The target was ribosomal RNA small subunit methyltransferase D, from the Terrabacteria group: MTRIVAGVAGGRRLRVPPAGTRPTSDRVREALFSMLCARMDFDGIRVLDLYAGSGALGLEALSRGASHALLVESDRKAAAVVRGNIADLGLPGAELRPGTVSSVLSTPPAEPYDLVLSDPPYALDAIQITADLTALTTNNWLYPDALVVVERATRSPETTWPPGFSPQRTRRYGETRIESADYEPR

The starting design was a 68-residue minibinder: MTEEERRQRRRQLLRQLVRRIQSFREDSAELAAARSSGSSSARRLERYVVRDAERIQRLQAKLEELAQ

Computed backbone of the complex, before any changes:
Amino acid sequence: MTRIVAGVAGGRRLRVPPAGTRPTSDRVREALFSMLCARMDFDGIRVLDLYAGSGALGLEALSRGASHALLVESDRKAAAVVRGNIADLGLPGAELRPGTVSSVLSTPPAEPYDLVLSDPPYALDAIQITADLTALTTNNWLYPDALVVVERATRSPETTWPPGFSPQRTRRYGETRIESADYEPR
Amino acid sequence: MTEEERRQRRRQLLRQLVRRIQSFREDSAELAAARSSGSSSARRLERYVVRDAERIQRLQAKLEELAQ
């Protein structure tokens, strides 16, 4: 059972999709967000949760002070779970966007994002991950100095970062690899 | 909060504040250049400048609160 780790909704349980979530431990999410909070102040940031699943990553960010989280999910059953979790938590700023990541990213947003959390299915081709990252830059999804985080299985191919990103040190938490980069368009 | 924790929090906020101020200066300079050249990027850069200003305000308020 997945739950929000900290913030105003800390301890609250989340429903998970029937086929969706390898149980990434609450400890891995806690470690990820501890690292993020050391690098950025969450109050008022805009968060993009690609491949949202249950919405755990985006909803955690809202619980910790983000003002907005866009939760992208293409699977109808998973999207319904996200919708239920949003309603249950009542966190302001949660927005479900049904659709594929590629489709959503093909149109520029009304306002860019400060943090992108991407937890794609492990089977997703690395080429598609790079295409997602490219779309973020070409369609103006990112504020300068935005942080982009990609969560993968440790054995997955390393992410190829398109121009404009400054990769950070990779972190490993058991079978999970966390890659991140700052967006530096200048 | 222990005194060590308070000092660590203050250092984190100061680093973030310095980063935001530098970004504000860079975006402001690019905005001025974009306006002078009539570039279509001016509207986007205006948004960036406003966003940085808002974040600077929040970080300053948090630093003031921590000092109390």

The site consisted mostly of target loops, offering the acidic D41, D43, D114 and D145 alongside the rings of P112, Y143 and P144. The binder's first helix lay against target residues 39 to 41 and D145, while its second reached the rings and the other three aspartates. All structures and binding outcomes described here came from computation, not from measurement.

Each round altered the baseline, the best design up to that point. The first mutation, K62E, replaced a second-helix lysine that lay against the target's D41 and D43 and formed salt bridges with both. Predicted binding weakened sharply, and the binder could no longer be placed reliably. Glutamate probably turned attraction into repulsion, so the lysine stayed.

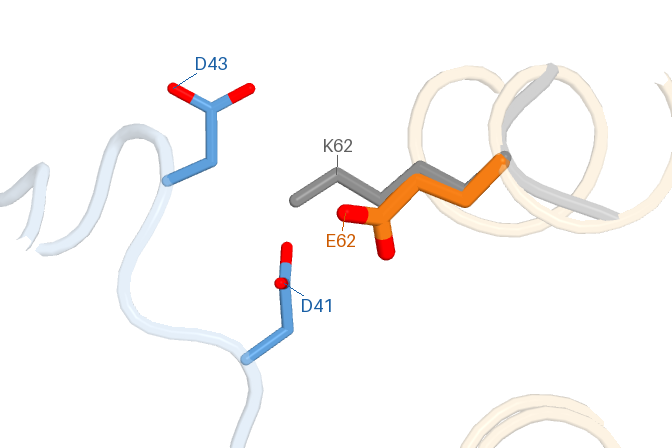
K62E overlaid on the earlier pose near D41 and D43, with the old side chain gray, the new one orange and target residues blue. Dashes in these pictures mark polar contacts in a single prediction; only those that persist from model to model count as bonds in the text.

Round two tried Q12A, trimming a first-helix glutamine that only grazed the target's A38. The modelled interface deteriorated, and the mutation was dropped. No dependable binding position emerged, a loss that so faint a contact did not explain.

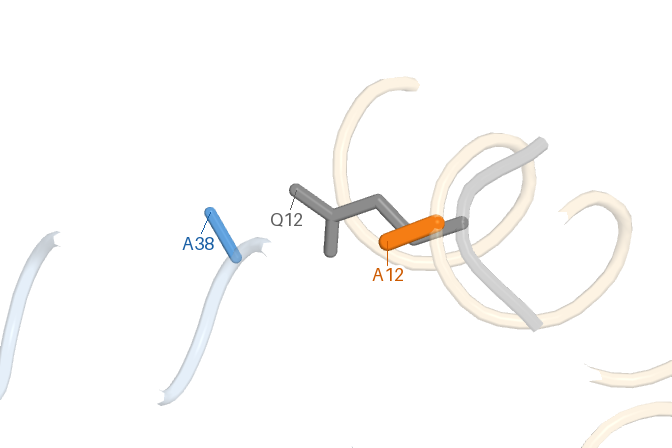
Q12A beside target residue A38.

Next came Y48V, at a second-helix tyrosine resting on the target's Y143 and P144. It was predicted to weaken binding greatly, leaving the binder's placement uncertain. Valine was probably too short to replace the broad face that an aromatic ring offers to tyrosine and proline. The baseline kept Y48.

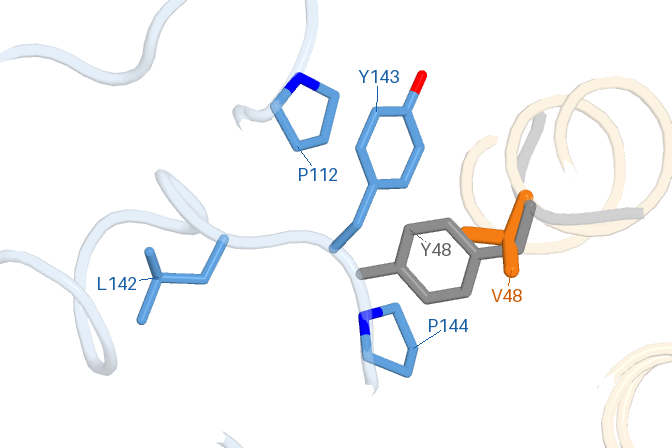
Y48V overlaid on the earlier pose, with target residues P112, L142, Y143 and P144.

In round four, R47M changed the neighbouring arginine, which leaned on the target's P112. The modelled interface improved, and M47 entered the baseline. Methionine kept the proline contact. Elsewhere, the binder's Q12 gained a hydrogen bond to the target backbone at C37, while its L59 lost contact with the target's D41. A flexible, nonpolar side chain plausibly suited the proline ring better than one ending in a charge.

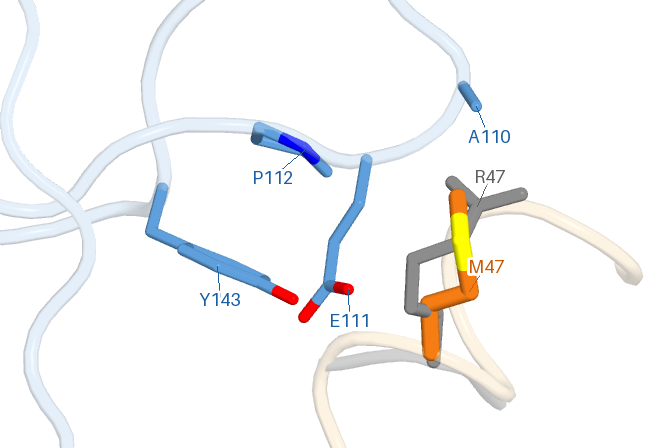
R47M with target residues A110, E111, P112 and Y143.

One helical turn along, the binder's R51 hydrogen-bonded to the target backbone at G44, formed a salt bridge with D114 and rested against Y143. The mutation R51H was predicted to strengthen binding substantially and was carried forward. Histidine still met Y143 and now formed a hydrogen bond with D114. The binder's Q12 also settled against the target's A38, its S23 bonded to D145, and its R55 traded a salt bridge with D114 for a bond to the D41 backbone, although its R20 stopped pressing on D145. A compact polar ring may have served both the aspartate and the tyrosine while letting nearby side chains adjust.

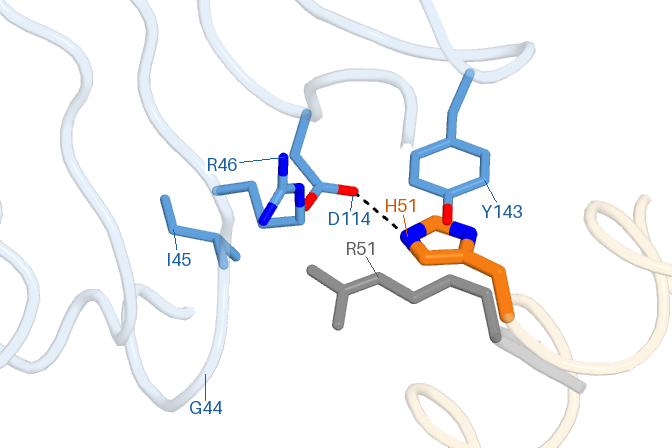
R51H with target residues G44, I45, R46, D114 and Y143.

Round six introduced Q16F in the first helix, where glutamine touched the target's M40 and hydrogen-bonded to the backbone of D41. Predicted binding strengthened, making this the new baseline. Phenylalanine gave up the hydrogen bond but spread across the target's A38, R39, M40 and D41. Among other adjustments, the binder's R15 bonded to the target backbone at A38, its M47 reached Y143, and its S23 switched from D145 to R186. The wider coverage probably outweighed the lost bond.

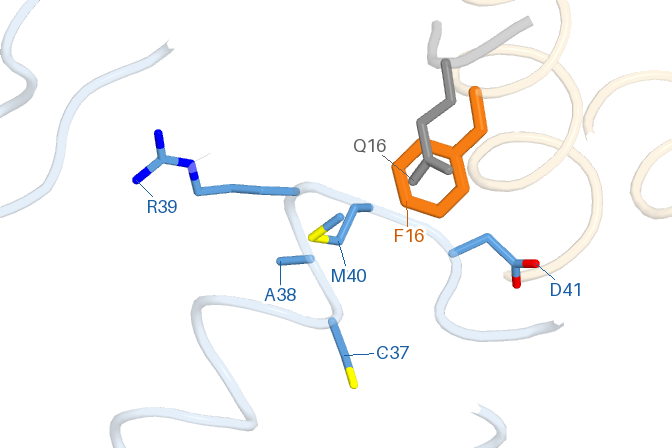
Q16F along target residues C37 to D41.

The next mutation, R44Q, replaced a second-helix arginine that merely brushed the target's N140. The modelled interface deteriorated markedly, so R44 was retained. Glutamine brushed N140 just as lightly, while farther away the binder's H51 lost its close fit against the target's D114, and its R19 and S23 changed partners. The local contacts did not explain the result, though removing a positive charge near an acidic site may have contributed.

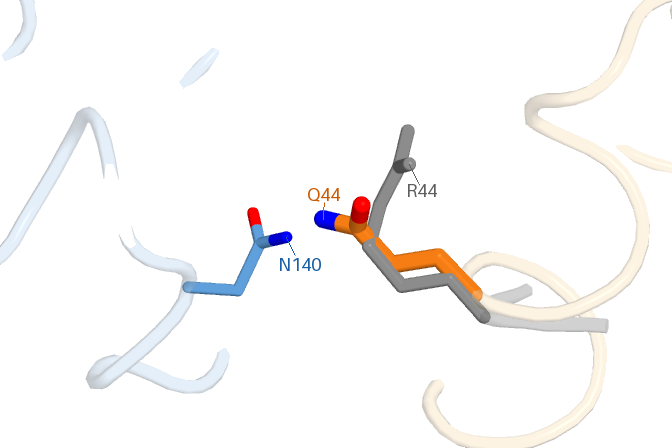
R44Q beside target residue N140.

In round eight, F16N put a small amide in place of the ring covering target residues 38 to 41. A large drop in predicted binding followed, and the baseline stood. Asparagine only skimmed R39, M40 and D41. The binder also lost the bond from R15 to the target's A38 and the salt bridge from R19 to its D145. This supported the idea that the position benefited from a broad nonpolar surface.

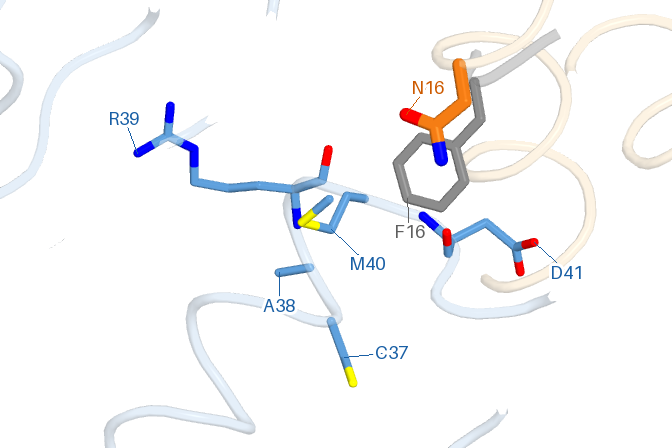
F16N along target residues C37 to D41.

M47S then shortened the binder's methionine, which by now lay against the target's E111, P112 and Y143. Binding was predicted to be much weaker, with no trustworthy arrangement of the complex, and methionine stayed. Since serine and methionine are both neutral, removing the original arginine's charge was apparently not enough. The position seemed to need nonpolar reach as well.

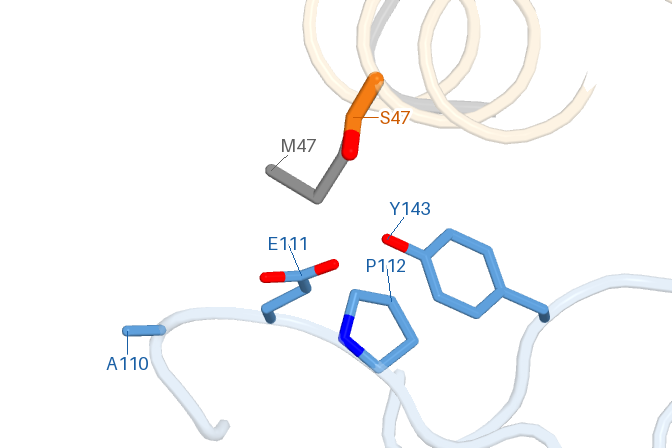
M47S overlaid on the earlier pose, with target residues A110, E111, P112 and Y143.

Round ten tested Q12V, at a glutamine that in this baseline hydrogen-bonded to the target backbone at C37. The modelled interface deteriorated severely, and the variant, which had no reliable placement, was set aside. Valine's side chain cannot make that bond and is also less suited to a helix. Because helix-friendly alanine had lost too, the missing polar side chain seemed the likelier common cause.

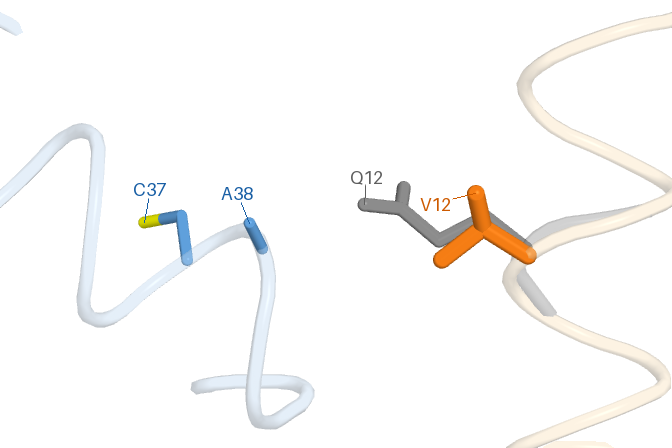
Q12V overlaid on the earlier pose, with target residues C37 and A38.

F16Y added a single hydroxyl to the binder's ring lying across target residues 38 to 41. This was predicted to weaken binding greatly, so phenylalanine remained. No dependable complex was available to show why, but the hydroxyl may have been crowded or buried without a partner. Together with glutamine and asparagine, tyrosine suggested that the spot preferred a ring with no polar tip.

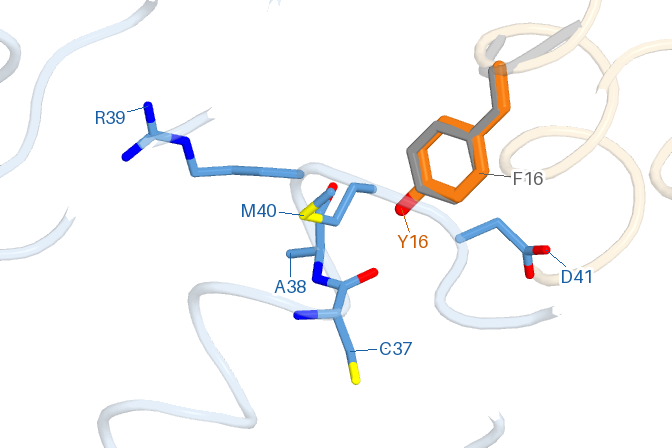
F16Y overlaid on the earlier pose, with target residues C37 to D41.

In round twelve, R55N replaced a second-helix arginine that, in the current baseline, again formed a salt bridge with the target's D114. The modelled interface became far poorer, and the mutation was discarded. Asparagine found no lasting partner, the binder shifted, and its R20 and S23 lost their links to the target's D145 and R186, respectively. Arginine's length and charge probably helped hold the whole binder in position.

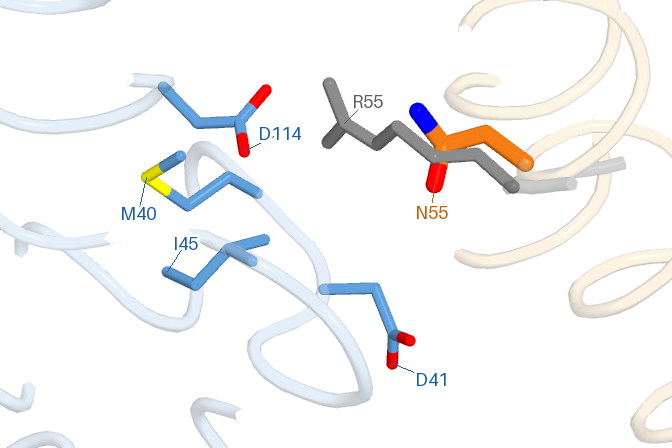
R55N with target residues M40, D41, I45 and D114.

L45W enlarged a second-helix leucine that had no consistent contact with the target. The modelled interface improved, and W45 joined the baseline. Tryptophan lay against R186, the target's C-terminal residue. The binder's D27 came to rest on the target's P144, though near the like charge of D145, while its S23 returned from R186 to D145 and its R20 lost the salt bridge there. The large indole ring likely spanned a gap that leucine could not, and aromatic faces generally pair well with arginine.

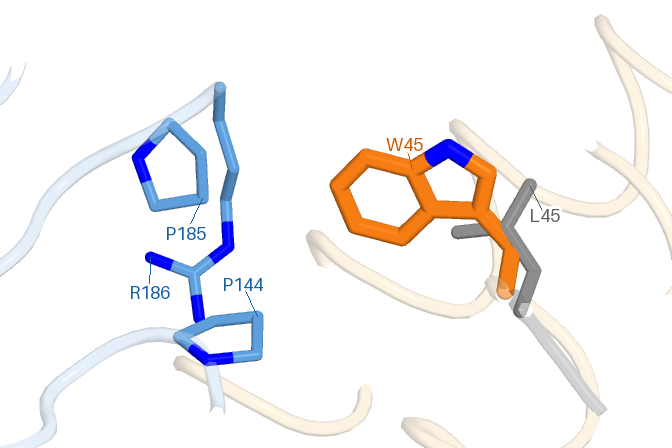
L45W with target residues P144, P185 and R186.

Round fourteen brought E26K, reversing the charge of a first-helix glutamate that lay against the target's R186 in a salt bridge. Predicted binding fell steeply, and E26 was kept. Lysine made no persistent contact, the binder moved, and its D27 also lost a salt bridge to R186. Although much of the site was acidic, this edge apparently called for a negative partner.

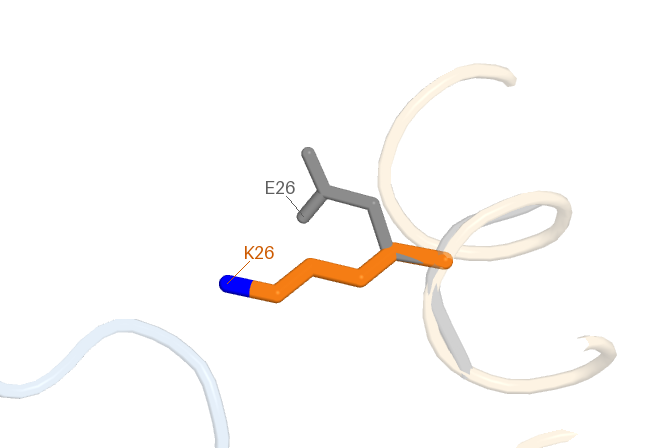
E26K, with the old binder overlaid on the new pose and no target residue close enough to draw.

S23L replaced a first-helix serine that hydrogen-bonded to the target's D145. The mutation was predicted to weaken binding considerably and was not adopted. The binder had no reliable position, perhaps because leucine both removed the hydrogen bond and pushed nonpolar bulk against a charged group.

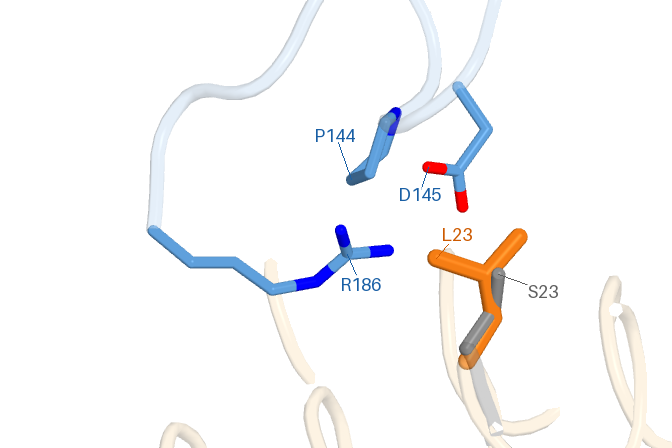
S23L overlaid on the earlier pose, with target residues P144, D145 and R186.

The best design overall carried Q16F, L45W, R47M and R51H, and its confidently modelled interface was much improved over the start: MTEEERRQRRRQLLRFLVRRIQSFREDSAELAAARSSGSSSARRWEMYVVHDAERIQRLQAKLEELAQ

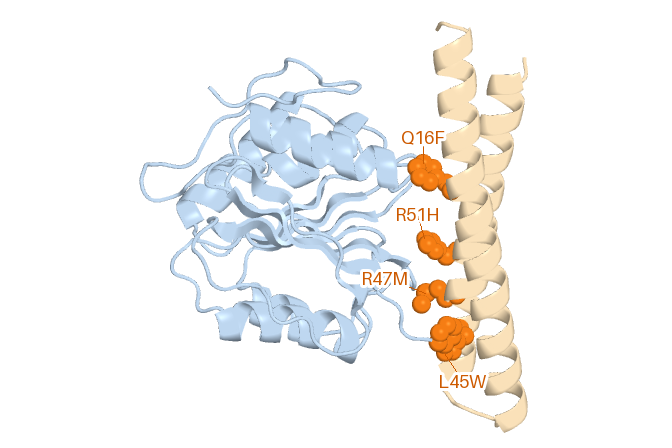
The final complex, with the target pale blue, the binder pale orange and the side chains changed from the start as orange spheres.

Against this target, the predictions favored a binder with substantial, uncharged side chains at its main packing positions: F16 across target residues 38 to 41, M47 on P112, Y48 on Y143 and P144, and W45 on R186. The largest predicted gain came from histidine at binder position 51, which met both the target's D114 and Y143. Small replacements at binder positions 16, 47 and 48 were disfavored, as was an added hydroxyl at 16.

Around these, the predictions favored polar residues matched to their local partners. The binder's Q12 and S23 supplied hydrogen bonds, its R55 and K62 brought positive charge near the target's D41 and D43, and its E26 offered negative charge to the target's R186. The changes to avoid were nonpolar replacements at binder positions 12 and 23, charge reversals at 26 and 62, and neutral amides in place of R55 or R44, even though the latter scarcely reached the target.